# Side-chain replacements in a minibinder against an Effusibacillus ABC transporter

The target was an ABC transporter from Effusibacillus, possibly a single domain of it. Its site comprised loops, helices and strands that presented aromatic and aliphatic side chains among charged ones.

Target sequence: MLDVQISKRLPDFTLDAEFSADGTVQVIVGPSGSGKTTLLECIAGIQTPDTGEIRLGNRTLFSKATNVNVPVNKRKIGFVFQEYALFPHLSVKRNLLFARGILRSPDAPTRSLLQRTAERLGIVPLMDRMPQELSGGEQQRVALGRALVMEPELLLLDEPFSALDSGTLHKVLPLVQEVIAELNIPTLLITHQEEVAKAFGSRILRMEHGKLTHCRIQ

Starting minibinder, 68 residues: SEEELDKAVDKFLKKLLKSDRWQKIFYNLVKKRKKRSPEKSDEELKEEVYEYLMLIIWAQAGVFDDDD

Predicted structure:
Amino acid sequence: MLDVQISKRLPDFTLDAEFSADGTVQVIVGPSGSGKTTLLECIAGIQTPDTGEIRLGNRTLFSKATNVNVPVNKRKIGFVFQEYALFPHLSVKRNLLFARGILRSPDAPTRSLLQRTAERLGIVPLMDRMPQELSGGEQQRVALGRALVMEPELLLLDEPFSALDSGTLHKVLPLVQEVIAELNIPTLLITHQEEVAKAFGSRILRMEHGKLTHCRIQ
Amino acid sequence: SEEELDKAVDKFLKKLLKSDRWQKIFYNLVKKRKKRSPEKSDEELKEEVYEYLMLIIWAQAGVFDDDD
């Protein structure tokens, strides 16, 4: 269960967000510059809200009232960024292990989790390849895998399919949808693509000028 | 420690920015920020983007201590 009630002043408007996500996918749509990415970054701890509270299950990630602000790397959030998918100087395997290996070599339980995650995403044959050798759909699945190897309690997806052409999207979307459904953790997904919103979205919010409203798509 | 992780992330980002792809990411972020804040200098915007990318890497560099 993710509970968000925050306010943050931005140059052109105030971001005022209040919503809950309960183990289903919460889709957020809206125009560029409306505050969507800022909202995810506040939840991840990359930006700090001016006031409010963010709770994940029994944990408080941020609270102005009680002066709590959990560091980014301790929030147990898997964040798939639109523009920062894979590190080009690392193999697929090294990208997947990044979350667990920047200071230390991964242990045997971590390697076992890696293998299972790679099997679920259909990327086992890719492990020794470099990112430049992958299709866009393969890169997207590896980026998701990296987030999952963290064993996250919350998944944040910022335009995760925006770089894929229509044919590739049709192949990748059902697989990712299936993998996310099996995780049964709160998931926030930002997208401008109507097909993606329809695939995930019984729960759709629209953000305009920093404010969320309920949105129904067909 | 936090200082060791911060130094490791900084070193990693410097290596990452040697690649053409991540240099383009960096430049595009500076360009986007210039549109939002045209009054800021290019140097100021580059510092902001660098610190932002540090946090992006931090978000993906979770500290796993198997005994904790």

The binder's first helix lay against target Phe87, His89, Phe98 and Ile102, its second against target Tyr84 and Pro88, and its third against target Glu41, Ile46, Phe81 and Arg146. All structures and effects on binding were computed, and none was tested experimentally. Each mutant was made from the best design so far, termed the baseline.

## Phe12Ile/Arg36Met/Ile56Val/Gln60Leu

Binder Phe12 touched target Phe87, His89, Leu90 and Phe98, Arg36 grazed target Pro11, Ile56 met target Phe81 and Tyr84, and Gln60 hydrogen-bonded to target Arg146. The replacements were predicted to render the binder less potent. Met36 settled against target Pro11, but the Arg146 bond and packing on target Leu90 and Tyr84 disappeared, probably outweighing that gain.

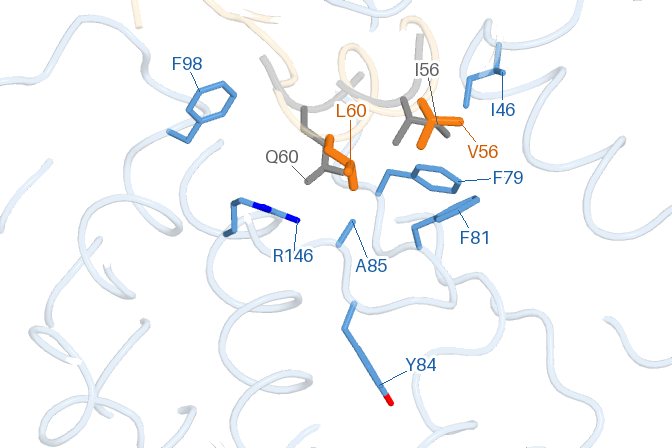
Gln60Leu and Ile56Val near target Phe81, Tyr84 and Arg146, with old side chains gray, new ones orange and target residues blue. Each close-up shows one of several predicted models, with close polar atoms joined by dashes; the text counts only contacts that most of the models share.

## Ala59Ser

Binder Ala59, in helix 3, lay at the edge of contact with target Ile46, Val72 and Phe81. Built from the starting design, the serine mutant was the stronger predicted binder and became the baseline. Ser59 made equally marginal contacts, which did not explain the gain. A new hydrogen bond from binder Arg21 to the target Glu83 backbone may have contributed.

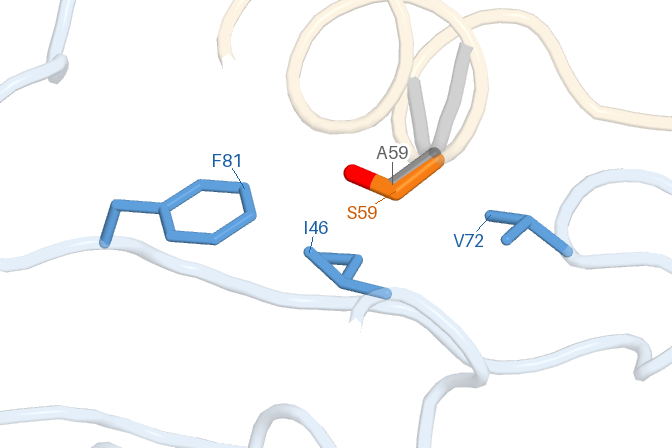
Ala59Ser beside target Ile46, Val72 and Phe81.

## Phe12His/Ser59Val/Gln60Asn

Binder Phe12 rested on target His89 and its neighbors, Ser59 skimmed target Ile46, and Gln60 bonded to target Arg146 and the Phe79 backbone. In brief, predicted binding was far worse. His12 bonded to target His89 and Val59 gained hydrophobic packing. The shorter Asn60 kept the Arg146 bond but lost that to Phe79, one possible cause.

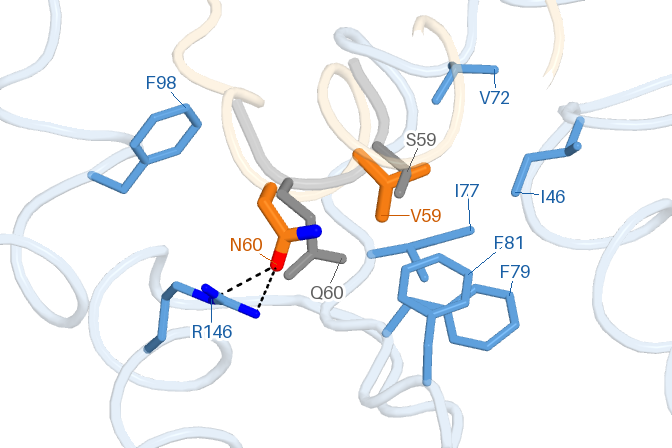
Gln60Asn and Ser59Val near target Ile46, Phe79 and Arg146.

## Ser19Asp/Ile25Pro/Ser59Ala/Gln60Leu

Binder Ser19 and Ser59 made only glancing contacts, Ile25 leaned on target Tyr84, and Gln60 bridged target Phe79 and Arg146. Put simply, the mutant was expected to stick less tightly. Asp19 reached target Pro88, but Leu60 offered packing without hydrogen bonds. Proline may also have strained helix 2, and Ala59 undid the earlier gain.

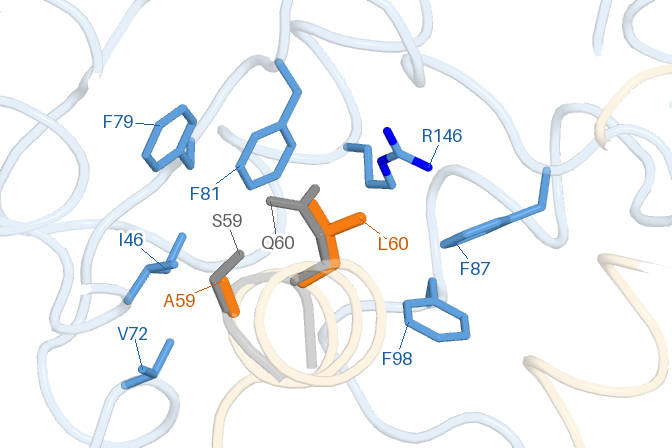
Gln60Leu and Ser59Ala near target Phe79, Phe81 and Arg146.

## Ile25Phe

Binder Ile25, in helix 2, lay against target Tyr84. Phenylalanine rendered the binder far less potent in the prediction. No reliable bound arrangement emerged, so the cause was uncertain, although the larger ring may not have fitted.

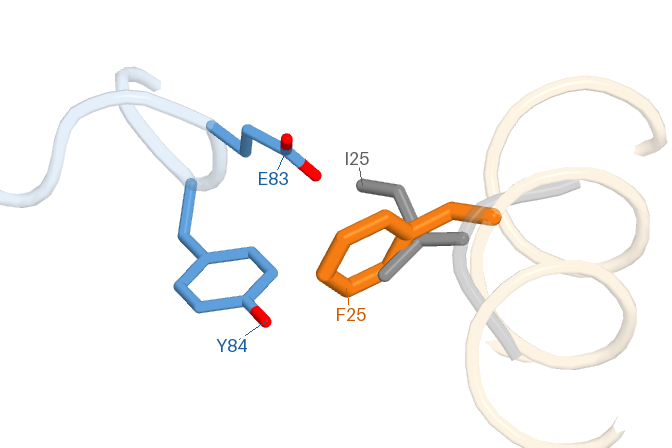
Ile25Phe, laid onto the baseline's pose, near target Glu83 and Tyr84.

## Ile25Phe/Tyr52Lys/Ile56Met/Asp66Glu

Binder Ile25 and Ile56 touched target Tyr84, Tyr52 bonded to target Glu41 while covering Ile46, and Asp66 paired with target Arg104. This mutant of the baseline was by far the weaker predicted binder. Lys52 formed a salt bridge with target Glu41, but the other contacts named were lost. Ile25Phe, already damaging alone, could have explained much of the decline.

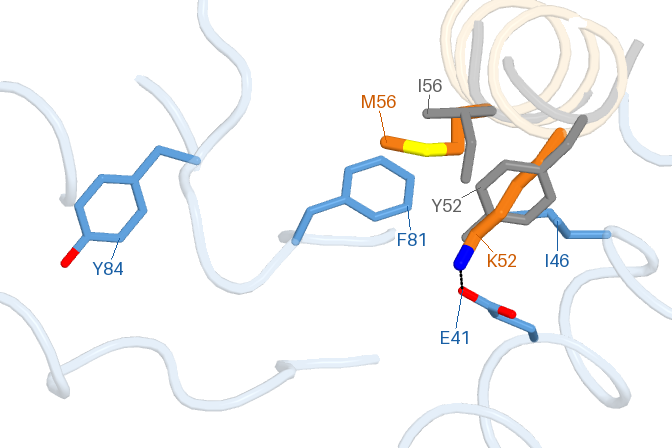
Tyr52Lys and Ile56Met near target Glu41, Ile46, Phe81 and Tyr84.

## Phe12Leu/Ile25Thr/Ile57Tyr

Binder Phe12 and Ile57 both contacted target Phe98, and Ile25 contacted target Tyr84. The computed verdict, in short, was much worse. The mutant could not be placed with confidence, leaving no contacts to explain the result.

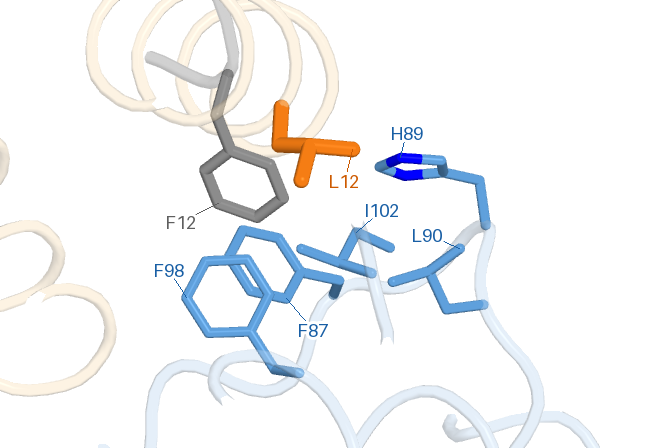
Phe12Leu near target Phe87, His89 and Phe98.

## Lys15Leu/Asp20Pro/Val63Glu/Asp66Glu

Binder Lys15 touched target His89, Asp20 had no stable partner, Val63 brushed target Asn73, and Asp66 paired with target Arg104. Simply put, the mutant was predicted to stick about as before, and it was not retained. Leu15 drew back from His89, while Glu63 took over the Arg104 salt bridge from position 66, perhaps an even exchange.

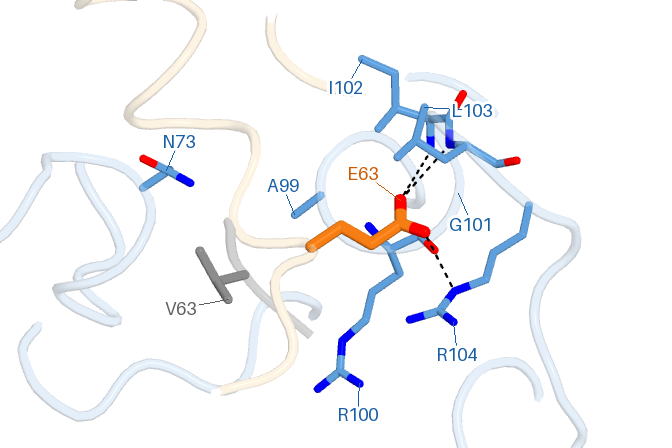
Val63Glu near target Asn73 and Arg104.

## Ile56Met

Binder Ile56, in helix 3, sat among target Ile46, Phe81 and Tyr84. Methionine was predicted to render the binder less potent. It kept the aromatic contacts but lost target Ile46, suggesting that branched isoleucine filled this space better in this baseline.

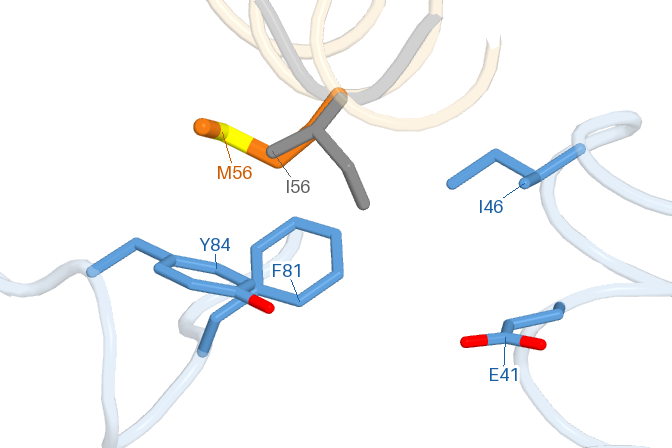
Ile56Met among target Ile46, Phe81 and Tyr84.

## Phe12Gln/Trp22Leu/Tyr52Gly/Gln60Trp

Binder Phe12 and Trp22 both met target Phe87, while Tyr52 and Gln60 bonded to target Glu41 and Arg146, respectively. Derived from the baseline, the mutant was modeled as much the weaker binder. Its placement was unreliable. Removing aromatic rings while substituting a bulky indole for an amide plausibly spoiled the fit.

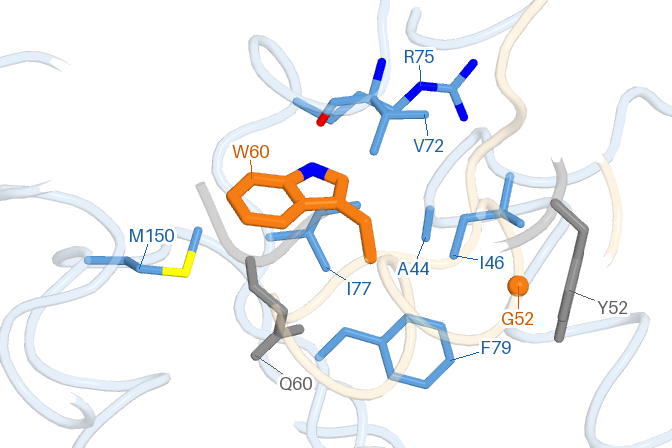
Gln60Trp and Tyr52Gly, laid onto the baseline's pose, near target Ile46, Val72 and Phe79.

## Glu4Lys/Phe12Asn/Ile25Phe/Gln60Asn

Binder Glu4 grazed target Leu103, Phe12 and Ile25 covered target aromatic rings, and Gln60 bonded to target Phe79 and Arg146. Summed up, predicted binding was far worse. No dependable complex was obtained, as with Ile25Phe alone, so the other replacements could not be judged.

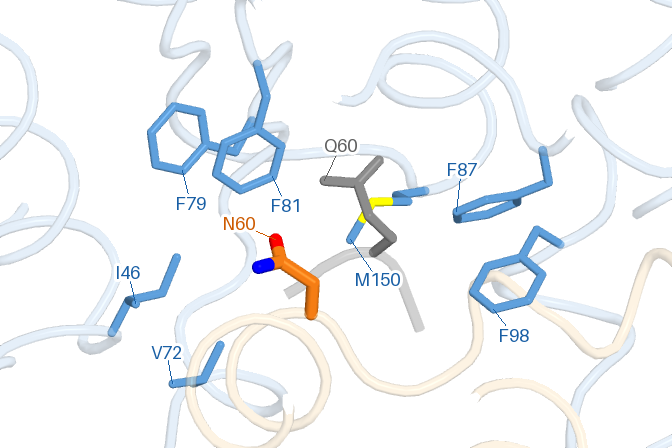
Gln60Asn, laid onto the baseline's pose, near target Phe79, Phe81 and Phe98.

## Phe12Asn/Leu16Ser/Leu55Lys

Binder Phe12 and Leu16, in helix 1, covered the target loop around Phe87 and His89, and Leu55 touched target Ile46. Put plainly, the mutant was predicted to stick more tightly, and it became the baseline. Asn12 hydrogen-bonded to target His89 while still touching Phe87 and Phe98. Ser16 retained target Pro88, and Lys55 retained target Ile46. Small polar residues may have suited this partly polar loop, although no replacement was isolated and Asn12 had also appeared in a poor combination.

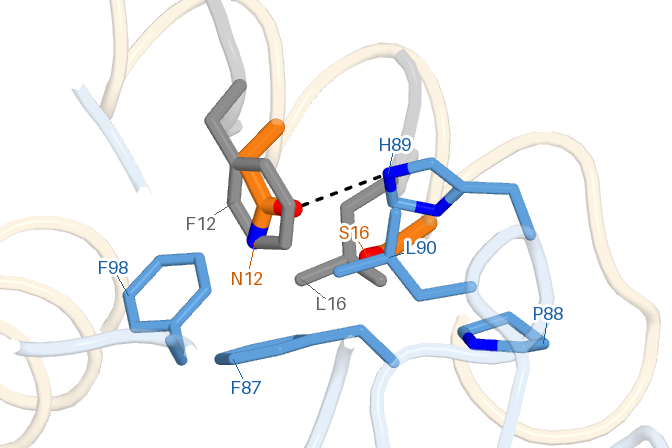
Phe12Asn and Leu16Ser near target Phe87, Pro88, His89 and Phe98.

## Ile25Lys/Tyr52Arg/Gln60Tyr/Asp67Tyr

Binder Ile25 now touched target Glu83, Tyr52 engaged target Glu41 and Ile46, Gln60 bridged target Phe79 and Arg146, and Asp67 had no lasting contact. The replacements lowered predicted potency. Arg52 paired with target Glu41, Tyr60 bonded to the target Tyr84 backbone, and Tyr67 reached target Arg100 and Leu103. These gains apparently did not repay the loss of the glutamine's bonds and the packing of Ile25 and Tyr52.

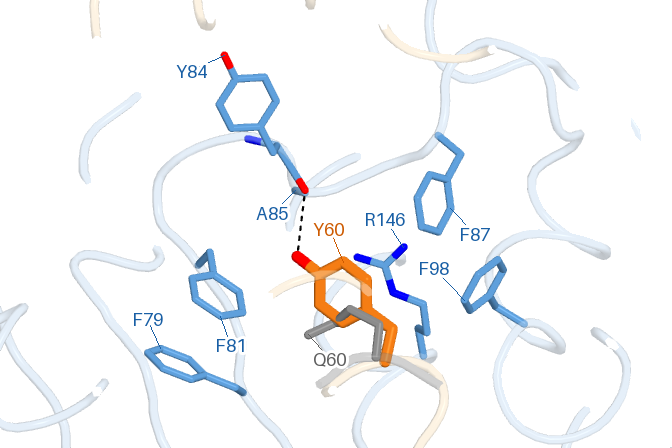
Gln60Tyr near target Phe79, Tyr84 and Arg146.

## Trp58Asp

Binder Trp58, in helix 3, rested on target Asn73. The aspartate mutant was predicted to be neither stronger nor weaker than the baseline and was set aside. Asp58 kept the contact and added a hydrogen bond to it, while binder Asn12 and Gln60 lost some aromatic packing. The large ring thus seemed dispensable.

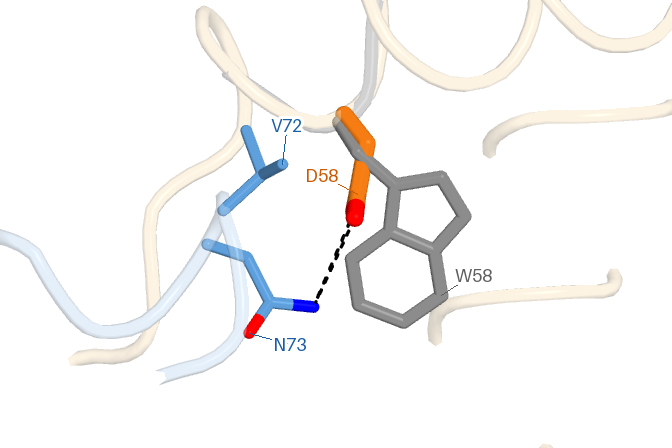
Trp58Asp beside target Val72 and Asn73.

## Asn12Gln/Lys15Leu/Arg21Lys/Val63Asp

Binder Asn12 and Lys15 engaged target His89, Arg21 bonded to target Gln139 and the Glu83 backbone, and Val63 skimmed target Lys74. In a word, the predicted effect was neutral, and the baseline stood. Gln12 and Leu15 still engaged His89. Lys21 lost the arginine's bonds, possibly offset by a salt bridge from Asp63 to target Lys74.

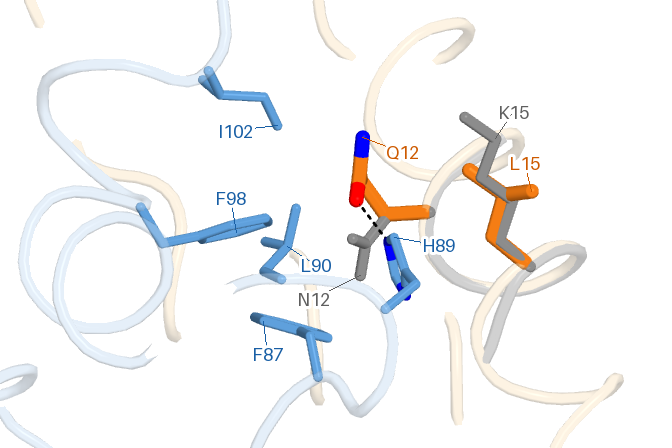
Asn12Gln and Lys15Leu near target Phe87, His89 and Phe98.

## Asn28Arg/Ile56Met/Trp58Lys/Ser59Val

Binder Asn28 lacked a stable partner, Ile56 touched target Phe81, Trp58 touched target Asn73, and Ser59 scarcely reached target Ile46, Val72 and Phe79. Put simply, the mutant was expected to stick more tightly, and it became the baseline. Val59 settled onto that hydrophobic patch, Lys58 met target Val72, and Met56 kept target Phe81. Binder Arg28 and Asp65 gained salt bridges to target Glu83 and Lys74, respectively. The added packing and charge pairing probably helped, but credit could not be apportioned: Met56 alone had been unfavorable, as had an earlier combination containing Val59.

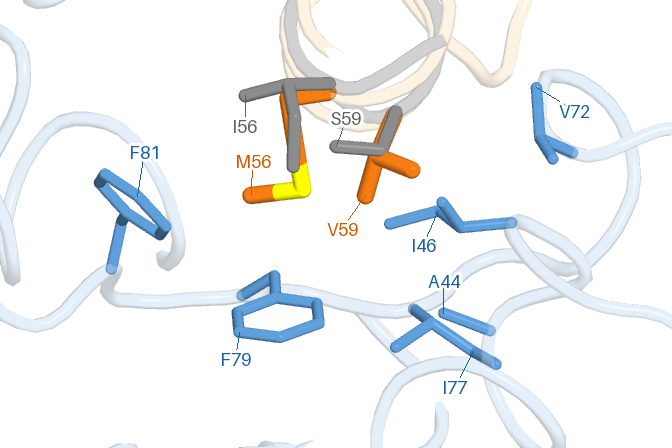
Ser59Val and Ile56Met near target Ile46, Val72, Phe79 and Phe81.

## Lys55Met/Ile57Tyr/Asp65Pro

Binder Lys55 touched target Ile46, Ile57 lay against target Phe87 and Phe98, and Asp65 paired with target Lys74. The replacements rendered the modeled binder less potent. Met55 kept its contact, but Tyr57 exchanged target Phe98 for Tyr84, and Pro65 gave up the salt bridge. Either loss might have been responsible.

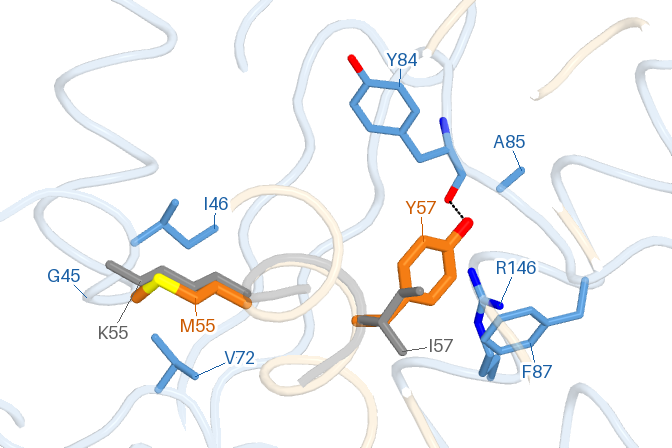
Ile57Tyr and Lys55Met near target Ile46, Tyr84 and Phe87.

## Glu2Arg/Val9His/Gln60Arg

Binder Glu2 and Val9 lightly brushed target Lys74 and Ile102, respectively, and Gln60 bonded to target Phe79 and Arg146. Built from the baseline, this mutant was the weaker predicted binder. His9 gained packing on target Phe98 and Ile102. Arg60, however, lost the hydrogen bonds and placed a positive charge beside target Arg146, a likely source of repulsion.

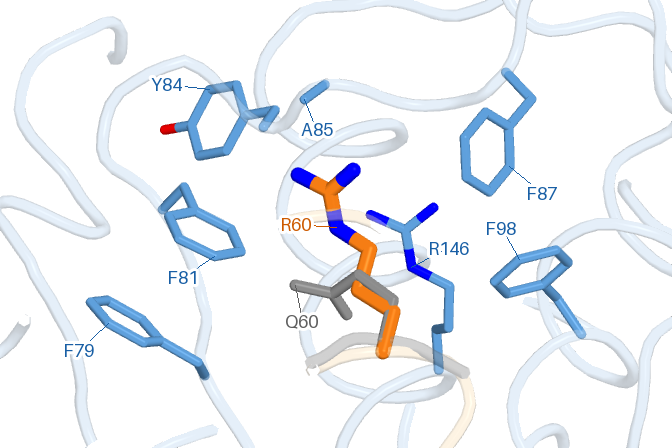
Gln60Arg near target Phe79, Phe98 and Arg146.

## The resulting design and the target's preferences

The best design carried Phe12Asn/Leu16Ser/Asn28Arg/Leu55Lys/Ile56Met/Trp58Lys/Ala59Val relative to the start. It was predicted to bind far better, with a confidently modeled interface.

Final sequence: SEEELDKAVDKNLKKSLKSDRWQKIFYRLVKKRKKRSPEKSDEELKEEVYEYLMKMIKVQAGVFDDDD

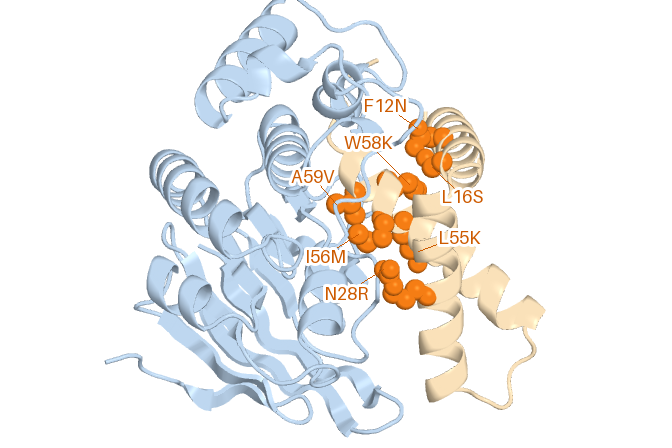
The final complex, with the target pale blue, the binder pale orange and side chains differing from the start as orange spheres.

The predictions favored a third helix that combined hydrophobic packing with precisely placed hydrogen bonds. Binder Gln60 linked target Arg146 to the Phe79 backbone, Tyr52 spanned target Glu41 and Ile46, and Ile57 covered target Phe87 and Phe98. Every mutant that replaced one of these fared worse, although always alongside other changes. Binder position 56 supplied a hydrophobic contact with target Phe81, with isoleucine preferred to methionine in the only direct comparison, and a compact valine at 59 fitted target Ile46, Val72 and Phe79.

In the other helices, the predictions favored binder Ile25, together with Trp22 against the target loop around Phe87, and accommodated an amide at 12 bonding to target His89. The best design also matched the surrounding polar groups: binder Arg21 and Arg28 engaged target Glu83, and binder Asp65 engaged target Lys74. Binder position 58 tolerated a charged side chain.

The predictions most clearly disfavored phenylalanine at binder position 25. With less certainty, they argued against proline there, positive charge next to target Arg146, and trading the ring of binder Tyr52 for a salt bridge.